A nanobody against a Photobacterium SPOR domain-containing protein

The target, a SPOR domain-containing protein from Photobacterium, possibly one domain of it: MVESREPQKASYEFAAAPETGFTVQVLGLSQNNGFAPYVAKLPGQQPVWINQKTYREKPWYTLLYGHFKTVEEAQAAIQQLPGDIQSFGPFVRSLAKIHQSPEPKLTKVN

The starting nanobody: QVQLVESGGGLVQAEGSLRLSCLVSGDIFSEYALGWYRQAPGKQREFVARITWDDITLYADSVRGRFTISKDNSKKTLYLQMGSLQPEDTAVYYCRLTGVGSYWGQGTQVTVSS

Folding the sequences together gives this model.
């Protein structure tokens, strides 16, 4: 019998991100080893996560910036990002909908 | 590879209406945003409107109440319904997709005459 290693689902959901409110998707990468220079440019008073998803049998990673109560607050935060970050076309996402995704894999990076 | 092709631009009288379309083709990541930007002669390109794959919309203040962004997922098409057009809306309008990477269309000209 192969022992199944259960991810600590409760610790991901507890430690990774709140289940309500909004965040900003900054950019996505096909590998999880390129985000450091972009994280370094984000203002330091907001949480930052990397979300891993599967697309066409391959992993994809998106950088999520901030926790905001409303869409309007998240949109305003986009306007305060450095210009080269804004050039990626960041957009608002619902944290509730992220948590409704099958198997969310959020990792806090700050 | 993603391609965006705008259409629907043209000459219209002030107070008139136009509907722009943007056909999206290629392999896109499912968590994306689609938007419209415009550039008038001698001005910088400016944001007009955005809609995310899960239907969060945002409008620039200058177009709020006059323009409506929408999408049809089955047709892979983004729309901009423009009403109450004024000469200041004259510009080249560009479609943009963001999410993983960033892609621009080649633009469609809208000219609003008085």
């Amino acid at each position: 019998m192969v022992e199944s290693r259960e991810p600590q689902k409760a610790s991901y959901e507890f430690a990774a991100a709140p289940e309500t409110g909004f965040t900003v998707q900054v950019l996505g990468l096909s590998q999880n080893n390129g985000f450091a220079p972009y994280v370094a440019k984000l203002p330091g008073q907001q949480p930052v996560w990397i979300n891993q998803k599967t697309y066409r049998e391959k992993p994809w990673y998106t950088l999520l910036y901030g926790h905001f109560k409303t869409v309007e607050e998240a949109q305003a935060a986009i306007q305060q990002l450095p210009g080269d970050i804004q050039s990626f076309g960041p957009f608002v996402r619902s944290l509730a909908k992220i948590h409704q995704s099958p198997e969310p894999k959020l990792t806090k990076v700050n | 590879q993603v391609q965006l092709v705008e259409s629907g631009g043209g000459l219209v009288q002030a107070e008139g209406s136009l509907r722009l379309s943007c056909l999206v083709s290629g392999d896109i990541f499912s968590e994306y945003a689609l938007g419209w930007y415009r550039q008038a002669p001698g001005k910088q390109r400016e944001f007009v409107a955005r809609i995310t794959w899960d239907d969060i919309t945002l409008y620039a203040d200058s177009v709020r109440g006059r323009f409506t962004i929408s999408k049809d997922n089955s047709k892979k098409t983004l729309y901009l319904q423009m009403g109450s057009l004024q000469p200041e809306d004259t510009a080249v309008y560009y479609c943009r997709l963001t999410g993983v990477g960033s892609y621009w269309g080649q633009g469609t000209q809208v000219t609003v005459s008085s």

The site centres on the target's strands. Binder CDR1 meets target Tyr55 and Trp60 and the positively charged Lys53, Arg56 and Arg93. CDR2 covers target Phe91 to Arg93 and reaches the helical Val71, Gln75 and Lys97, while CDR3 hydrogen-bonds to the target's backbone at Gly28, Ser87 and Gly89. Numbering is sequential along each chain, not by an antibody scheme. Every structure and every change in binding here is a prediction, not a measurement. Each mutant is made from the running best and compared with it.

1. What happens when CDR2 takes Trp53Tyr and Leu58Asp? The mutant is more likely to bind, by the model, and becomes the running best. Binder Trp53 lay against target Arg93, whereas tyrosine hydrogen-bonds to it. Aspartate keeps leucine's contact with target Gln75. More polar side chains plausibly suit these polar partners, though neither substitution can be credited alone.

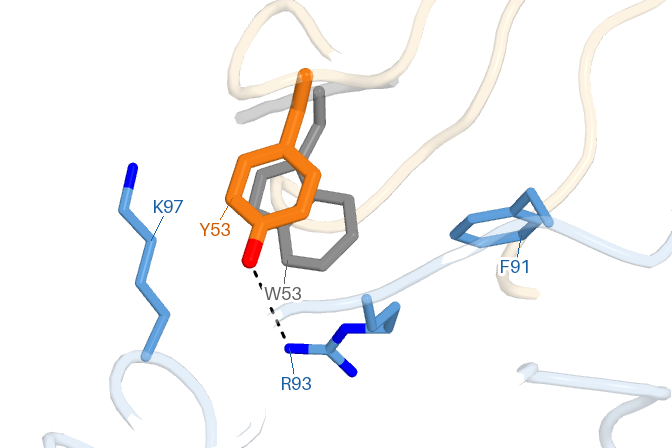
Trp53Tyr, with the old side chain gray, the new one orange, and target Phe91, Arg93 and Lys97 blue. These views use one predicted model apiece and draw its polar contacts as dashes; the discussion ignores those that don't recur across predictions.

2. How does CDR3 respond to Arg96His and Gly99Phe? By the model, binding is less likely, so the running best stands. Binder Arg96 hydrogen-bonded to the backbone of target Ser87, but the shorter histidine only grazes target Gly89. Phenylalanine exchanges glycine's backbone bond to target Gln25 for contact with target Tyr55. New contacts from binder Thr98 apparently do not compensate.

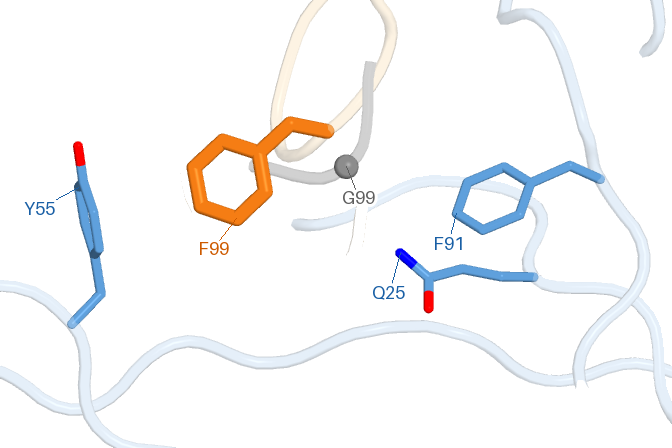
Gly99Phe, with target Gln25, Tyr55 and Phe91.

3. What about two leucines, Phe29Leu in CDR1 and Thr52Leu in CDR2? The model makes this mutant far less likely to bind. Binder Phe29 rested against target Lys53 and Tyr55, and leucine holds neither. Binder Leu52 keeps target Phe91 and reaches Val92, but binder Ile56 loses that same valine. CDR1 thus seems to give up contact while CDR2 merely redistributes it.

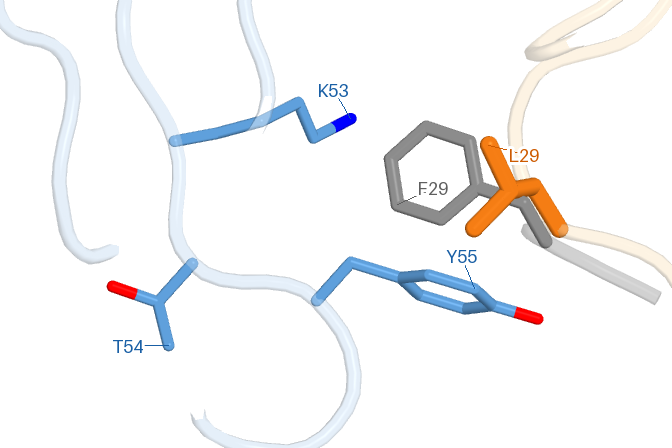
Phe29Leu beside target Lys53, Thr54 and Tyr55.

4. Where do Asp54Ser in CDR2 and Thr98Tyr in CDR3 lead? To a mutant predicted to be far less likely to bind. It cannot be placed reliably on the target, so we can reason only from the old contacts. Serine lacks the charge for binder Asp54's salt bridge to target Lys97, and tyrosine may be too large where threonine skimmed target Phe88, Gly89 and Phe91.

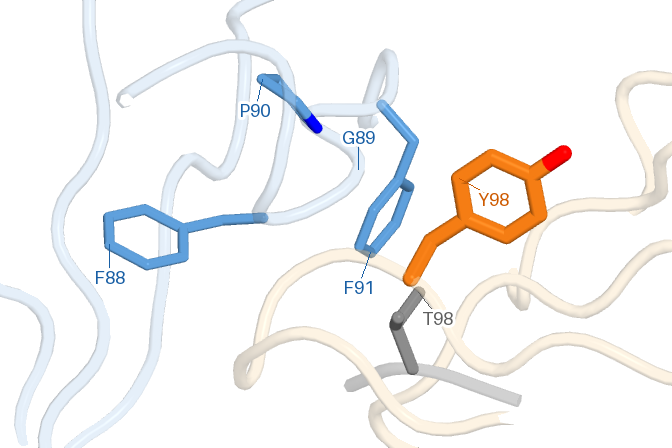
Thr98Tyr, with target Phe88, Gly89, Pro90 and Phe91.

5. What would you expect from Asp58Asn in CDR2 with Gly99Tyr in CDR3? Binding becomes far less likely, by the model. Asparagine still meets target Gln75, but tyrosine only brushes target Gln25, where glycine made a backbone hydrogen bond. Binder Arg50 and Thr57 also lose their bonds to target Pro90 and Gln75, suggesting a disturbance beyond the substituted positions.

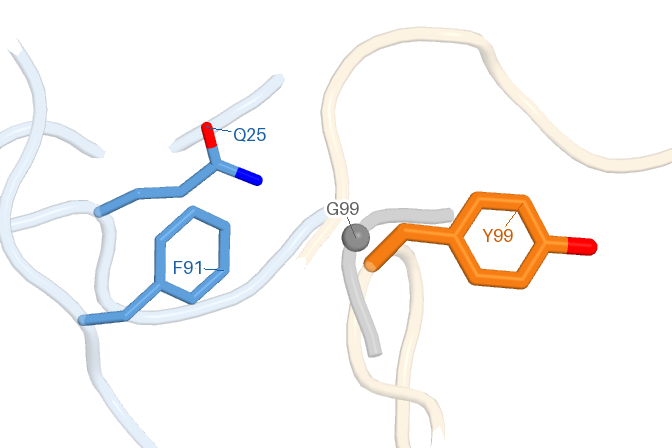
Gly99Tyr near target Gln25 and Phe91.

6. And if we pair Ile56Phe in CDR2 with Arg96Asp in CDR3? The model finds the mutant less likely to bind. Phenylalanine covers target Val71 and Val92 as isoleucine did, while aspartate loses arginine's bond to target Ser87 and finds no lasting partner. Unlike arginine, a carboxylate cannot donate a hydrogen bond to a backbone carbonyl. The nanobody also shifts, and its Phe29 leaves target Lys53 and Tyr55.

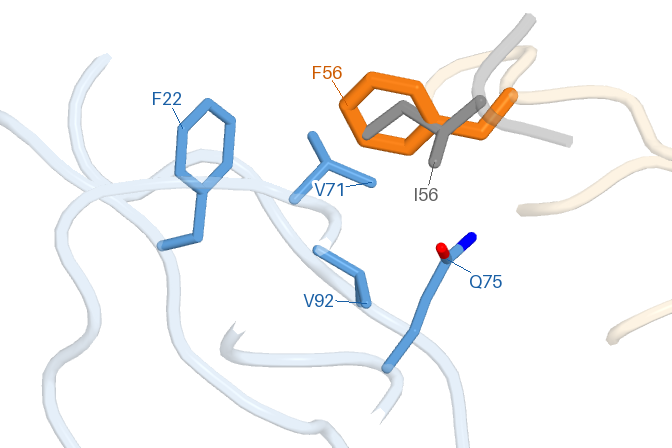
Ile56Phe among target Phe22, Val71, Gln75 and Val92.

7. How do Arg50Met in CDR2 and Gly99Ile in CDR3 fare? This mutant is less likely to bind, by the model. Methionine preserves arginine's contact with target Phe91 but not its hydrogen bond to the backbone of target Pro90. Isoleucine retains the backbone bond to target Gln25. The missing arginine bond is one possible cause, though binder Asp27 also loses its bond to target Tyr55.

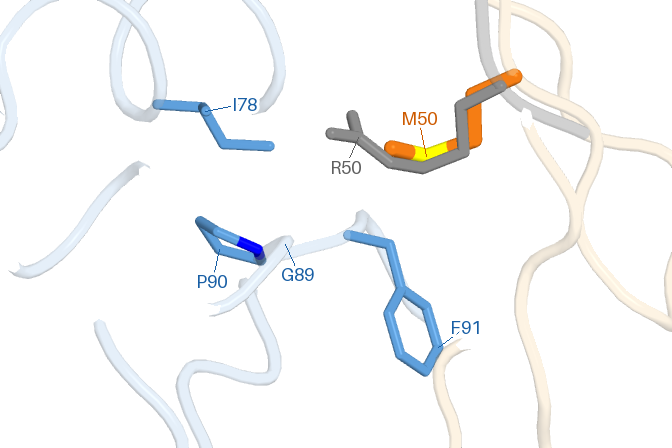
Arg50Met, with target Ile78, Gly89, Pro90 and Phe91.

8. What do two aromatic substitutions, Asp27Trp in CDR1 and Thr52Phe in CDR2, do? They leave the nanobody far less likely to bind, by the model, and its placement is uncertain. Tryptophan cannot reproduce binder Asp27's salt bridge to target Arg56, and phenylalanine may crowd the spot where the small threonine met target Phe91. Both explanations remain guesses.

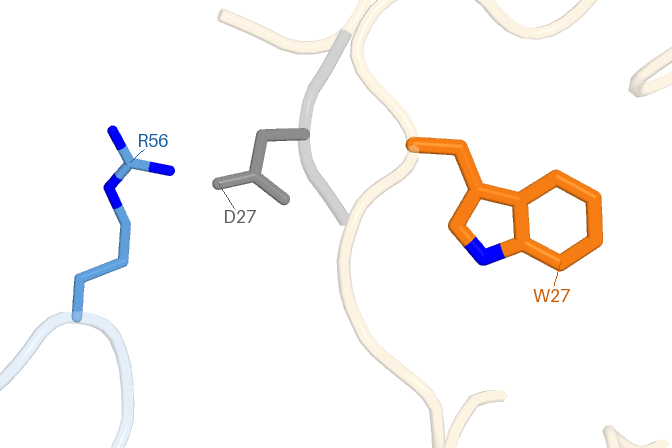
Asp27Trp near target Arg56, with the mutant laid onto the earlier design's pose.

9. Suppose we make Ala33Arg in CDR1 and Gly99Ser in CDR3: what follows? The model rates binding far less likely. Arginine keeps alanine's contact with target Phe91 and adds a hydrogen bond to the backbone of target Gly89. However, serine loses target Gln25, binder Arg50 comes off target Phe91, and binder Arg96 loses its bond to target Ser87. The long newcomer may be displacing its neighbours.

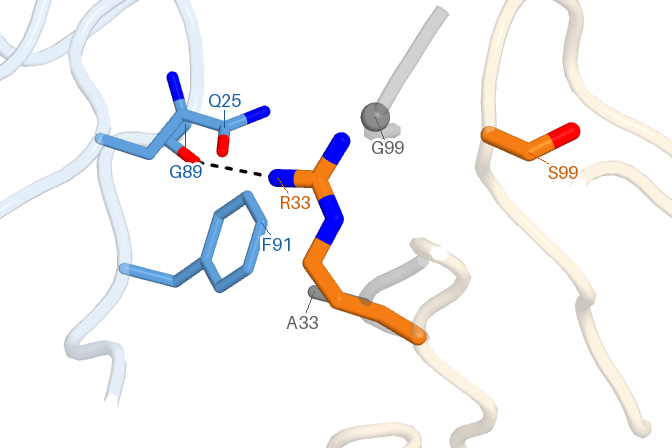
Ala33Arg and Gly99Ser, with target Gln25, Gly89 and Phe91.

10. What comes of Ile28Val in CDR1 with Gly99His in CDR3? By the model, the mutant is about as likely to bind, and it is not carried forward. Valine gives up only a faint touch on target Tyr55. Histidine settles against that ring in place of glycine's backbone bond to target Gln25, so that bond appears dispensable, at least in this pairing.

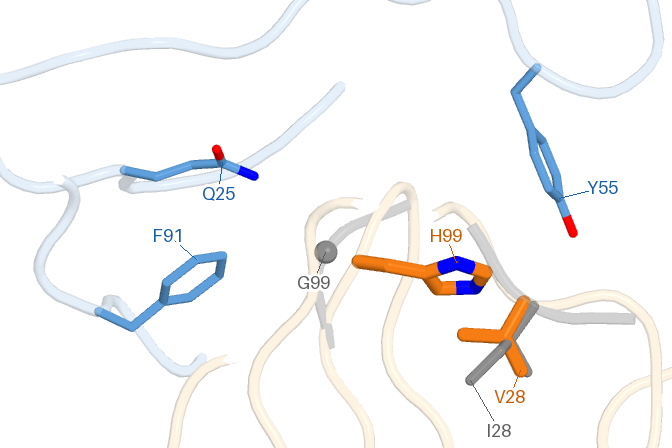
Gly99His and Ile28Val, with target Gln25, Tyr55 and Phe91.

11. How about Asp54Glu in CDR2 and Ser102Gln in CDR3? Binding is more likely, by the model, and both join the running best. Binder Asp54 formed a salt bridge with target Lys97. Glutamate loses the bridge but lies along target Arg93, Ser94 and Lys97, bonding to the serine's backbone. Binder Gln102 hydrogen-bonds to the backbone of target Phe88, where its predecessor had no stable partner. Extra reach may help at either position.

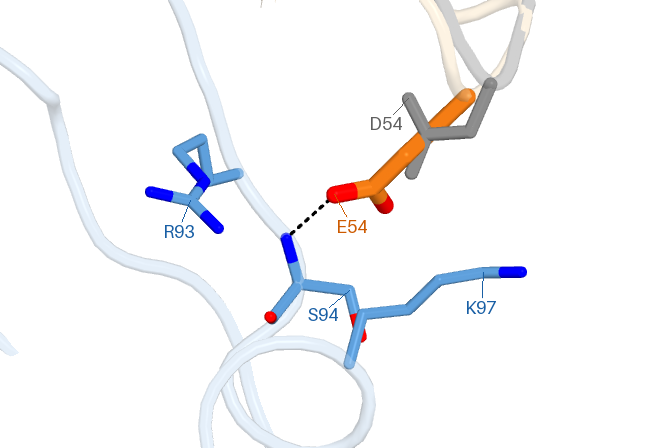
Asp54Glu beside target Arg93, Ser94 and Lys97.

12. What if CDR2 receives two valines, Thr52Val and Ile56Val? The model judges this mutant far less likely to bind. Binder Val52 still touches target Phe91 but lacks threonine's hydroxyl. Binder Ile56 spanned target Phe22, Val71 and Val92, whereas the shorter valine reaches only Val71. Binder Glu54 also loses packing against target Arg93 and Ser94, so these small changes seem to loosen the loop's fit.

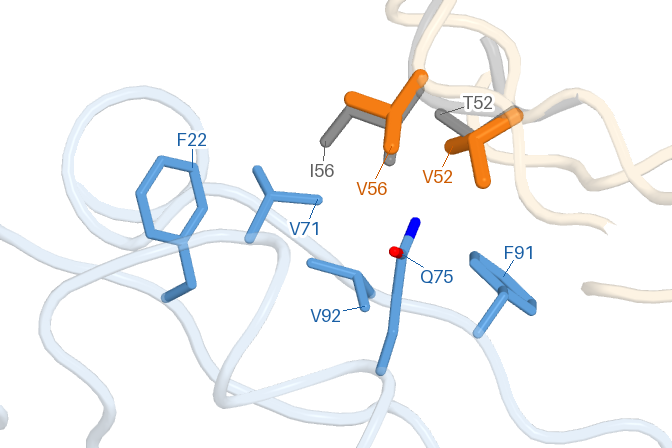
Ile56Val and Thr52Val, with target Phe22, Val71, Phe91 and Val92.

13. Where do Tyr53Leu in CDR2 and Arg96Lys in CDR3 leave us? Binding is about equally likely, by the model, and the running best stays. Leucine leans on target Arg93 instead of hydrogen-bonding to it. Lysine loses arginine's bond to target Ser87, only skimming that residue and target Gly89. Retaining the positive charge may therefore matter more than that particular bond.

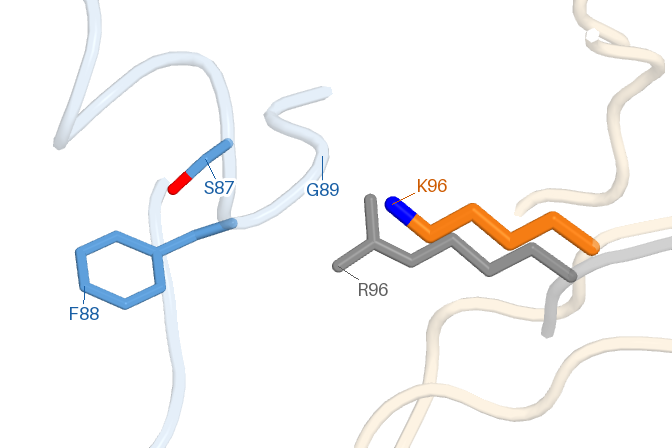
Arg96Lys near target Ser87, Phe88 and Gly89.

14. What do two acids, Phe29Asp in CDR1 and Gly101Glu in CDR3, do? They make the nanobody more likely to bind, by the model, and both enter the running best. Aspartate keeps phenylalanine's contact with target Tyr55 and turns its packing against target Lys53 into a salt bridge. Where glycine grazed target Trp60, glutamate rests against it, hydrogen-bonds to target Tyr55 and forms a salt bridge with target Arg56. Charge matching is a plausible explanation for the pair.

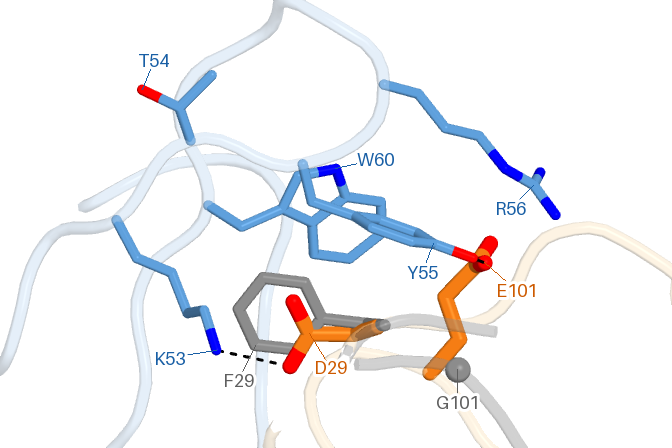
Phe29Asp and Gly101Glu, with target Lys53, Tyr55, Arg56 and Trp60.

15. How does CDR1 take Asp27Phe and Tyr32His? The mutant comes out less likely to bind, by the model. Binder Asp27 made backbone hydrogen bonds with target Tyr55 and Arg56, while phenylalanine simply lies against that tyrosine. Histidine meets it too, replacing a light touch on target Phe91. Binder Tyr53 loses its bond to target Arg93, and new bonds from binder Ser30 and Glu31 apparently fall short.

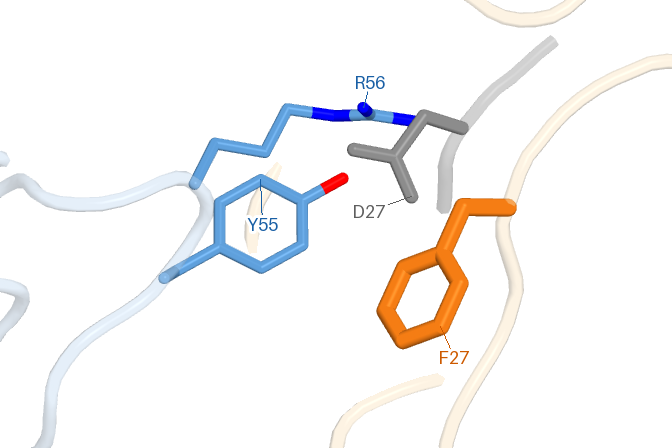
Asp27Phe beside target Tyr55 and Arg56.

16. What happens with Glu31Met in CDR1 and Asp58Gly in CDR2? By the model, binding is less likely, and neither is kept. Binder Glu31 formed salt bridges with target Lys53 and Arg93, but neutral methionine has no consistent partner. Glycine scarcely reaches target Gln75, on which aspartate rested. The nanobody shifts and its Asp29 switches from target Lys53 to Arg56, suggesting that the lost contacts helped position it.

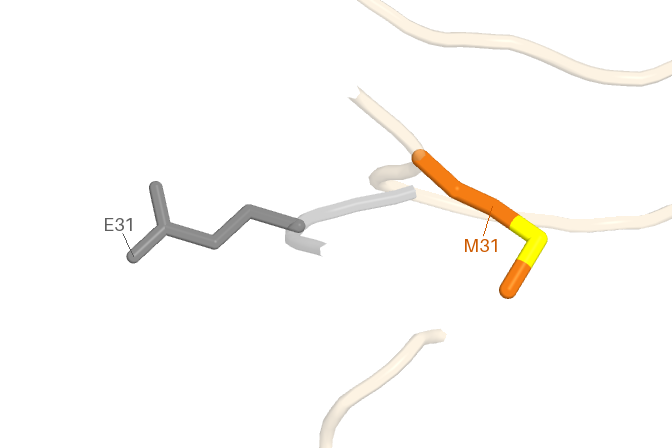
Glu31Met, with the old binder laid onto the new pose and no target residue close enough to draw.

The overall best carries Phe29Asp, Trp53Tyr, Asp54Glu, Leu58Asp, Gly101Glu and Ser102Gln. It is far more likely to bind than the starting nanobody, by the model, and its interface is confidently predicted.

Its sequence: QVQLVESGGGLVQAEGSLRLSCLVSGDIDSEYALGWYRQAPGKQREFVARITYEDITDYADSVRGRFTISKDNSKKTLYLQMGSLQPEDTAVYYCRLTGVEQYWGQGTQVTVSS

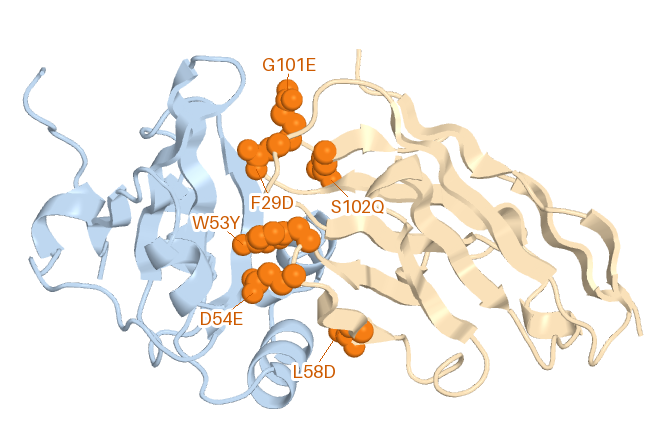
The final complex, with the target pale blue, the binder pale orange and side chains that differ from the start as orange spheres.

So what does this target want? Because substitutions come in pairs, each positional preference is an inference. The predictions favor acids at binder positions 29, 31 and 101, facing target Lys53, Arg93 and Arg56, with binder Asp27 bonding alongside and binder Val100 against target Tyr55 and Trp60. Over target Phe91 they favor the binder's compact Ala33 and Thr52 beside its hydrogen-bonding Arg50, and over target Val71 and Val92 they favor isoleucine at binder position 56. Elsewhere on the binder, they favor tyrosine or leucine at 53, glutamate's reach at 54, aspartate at 58, a positive charge at 96 and perhaps glutamine at 102.

The predictions disfavor mutants that put hydrophobic side chains at binder position 52, add bulk at 33 or 98, resize 56, or remove the acids at 27, 31, 54 or 58. No mutant replacing binder Gly99 improves the predicted binding, although histidine is tolerated there.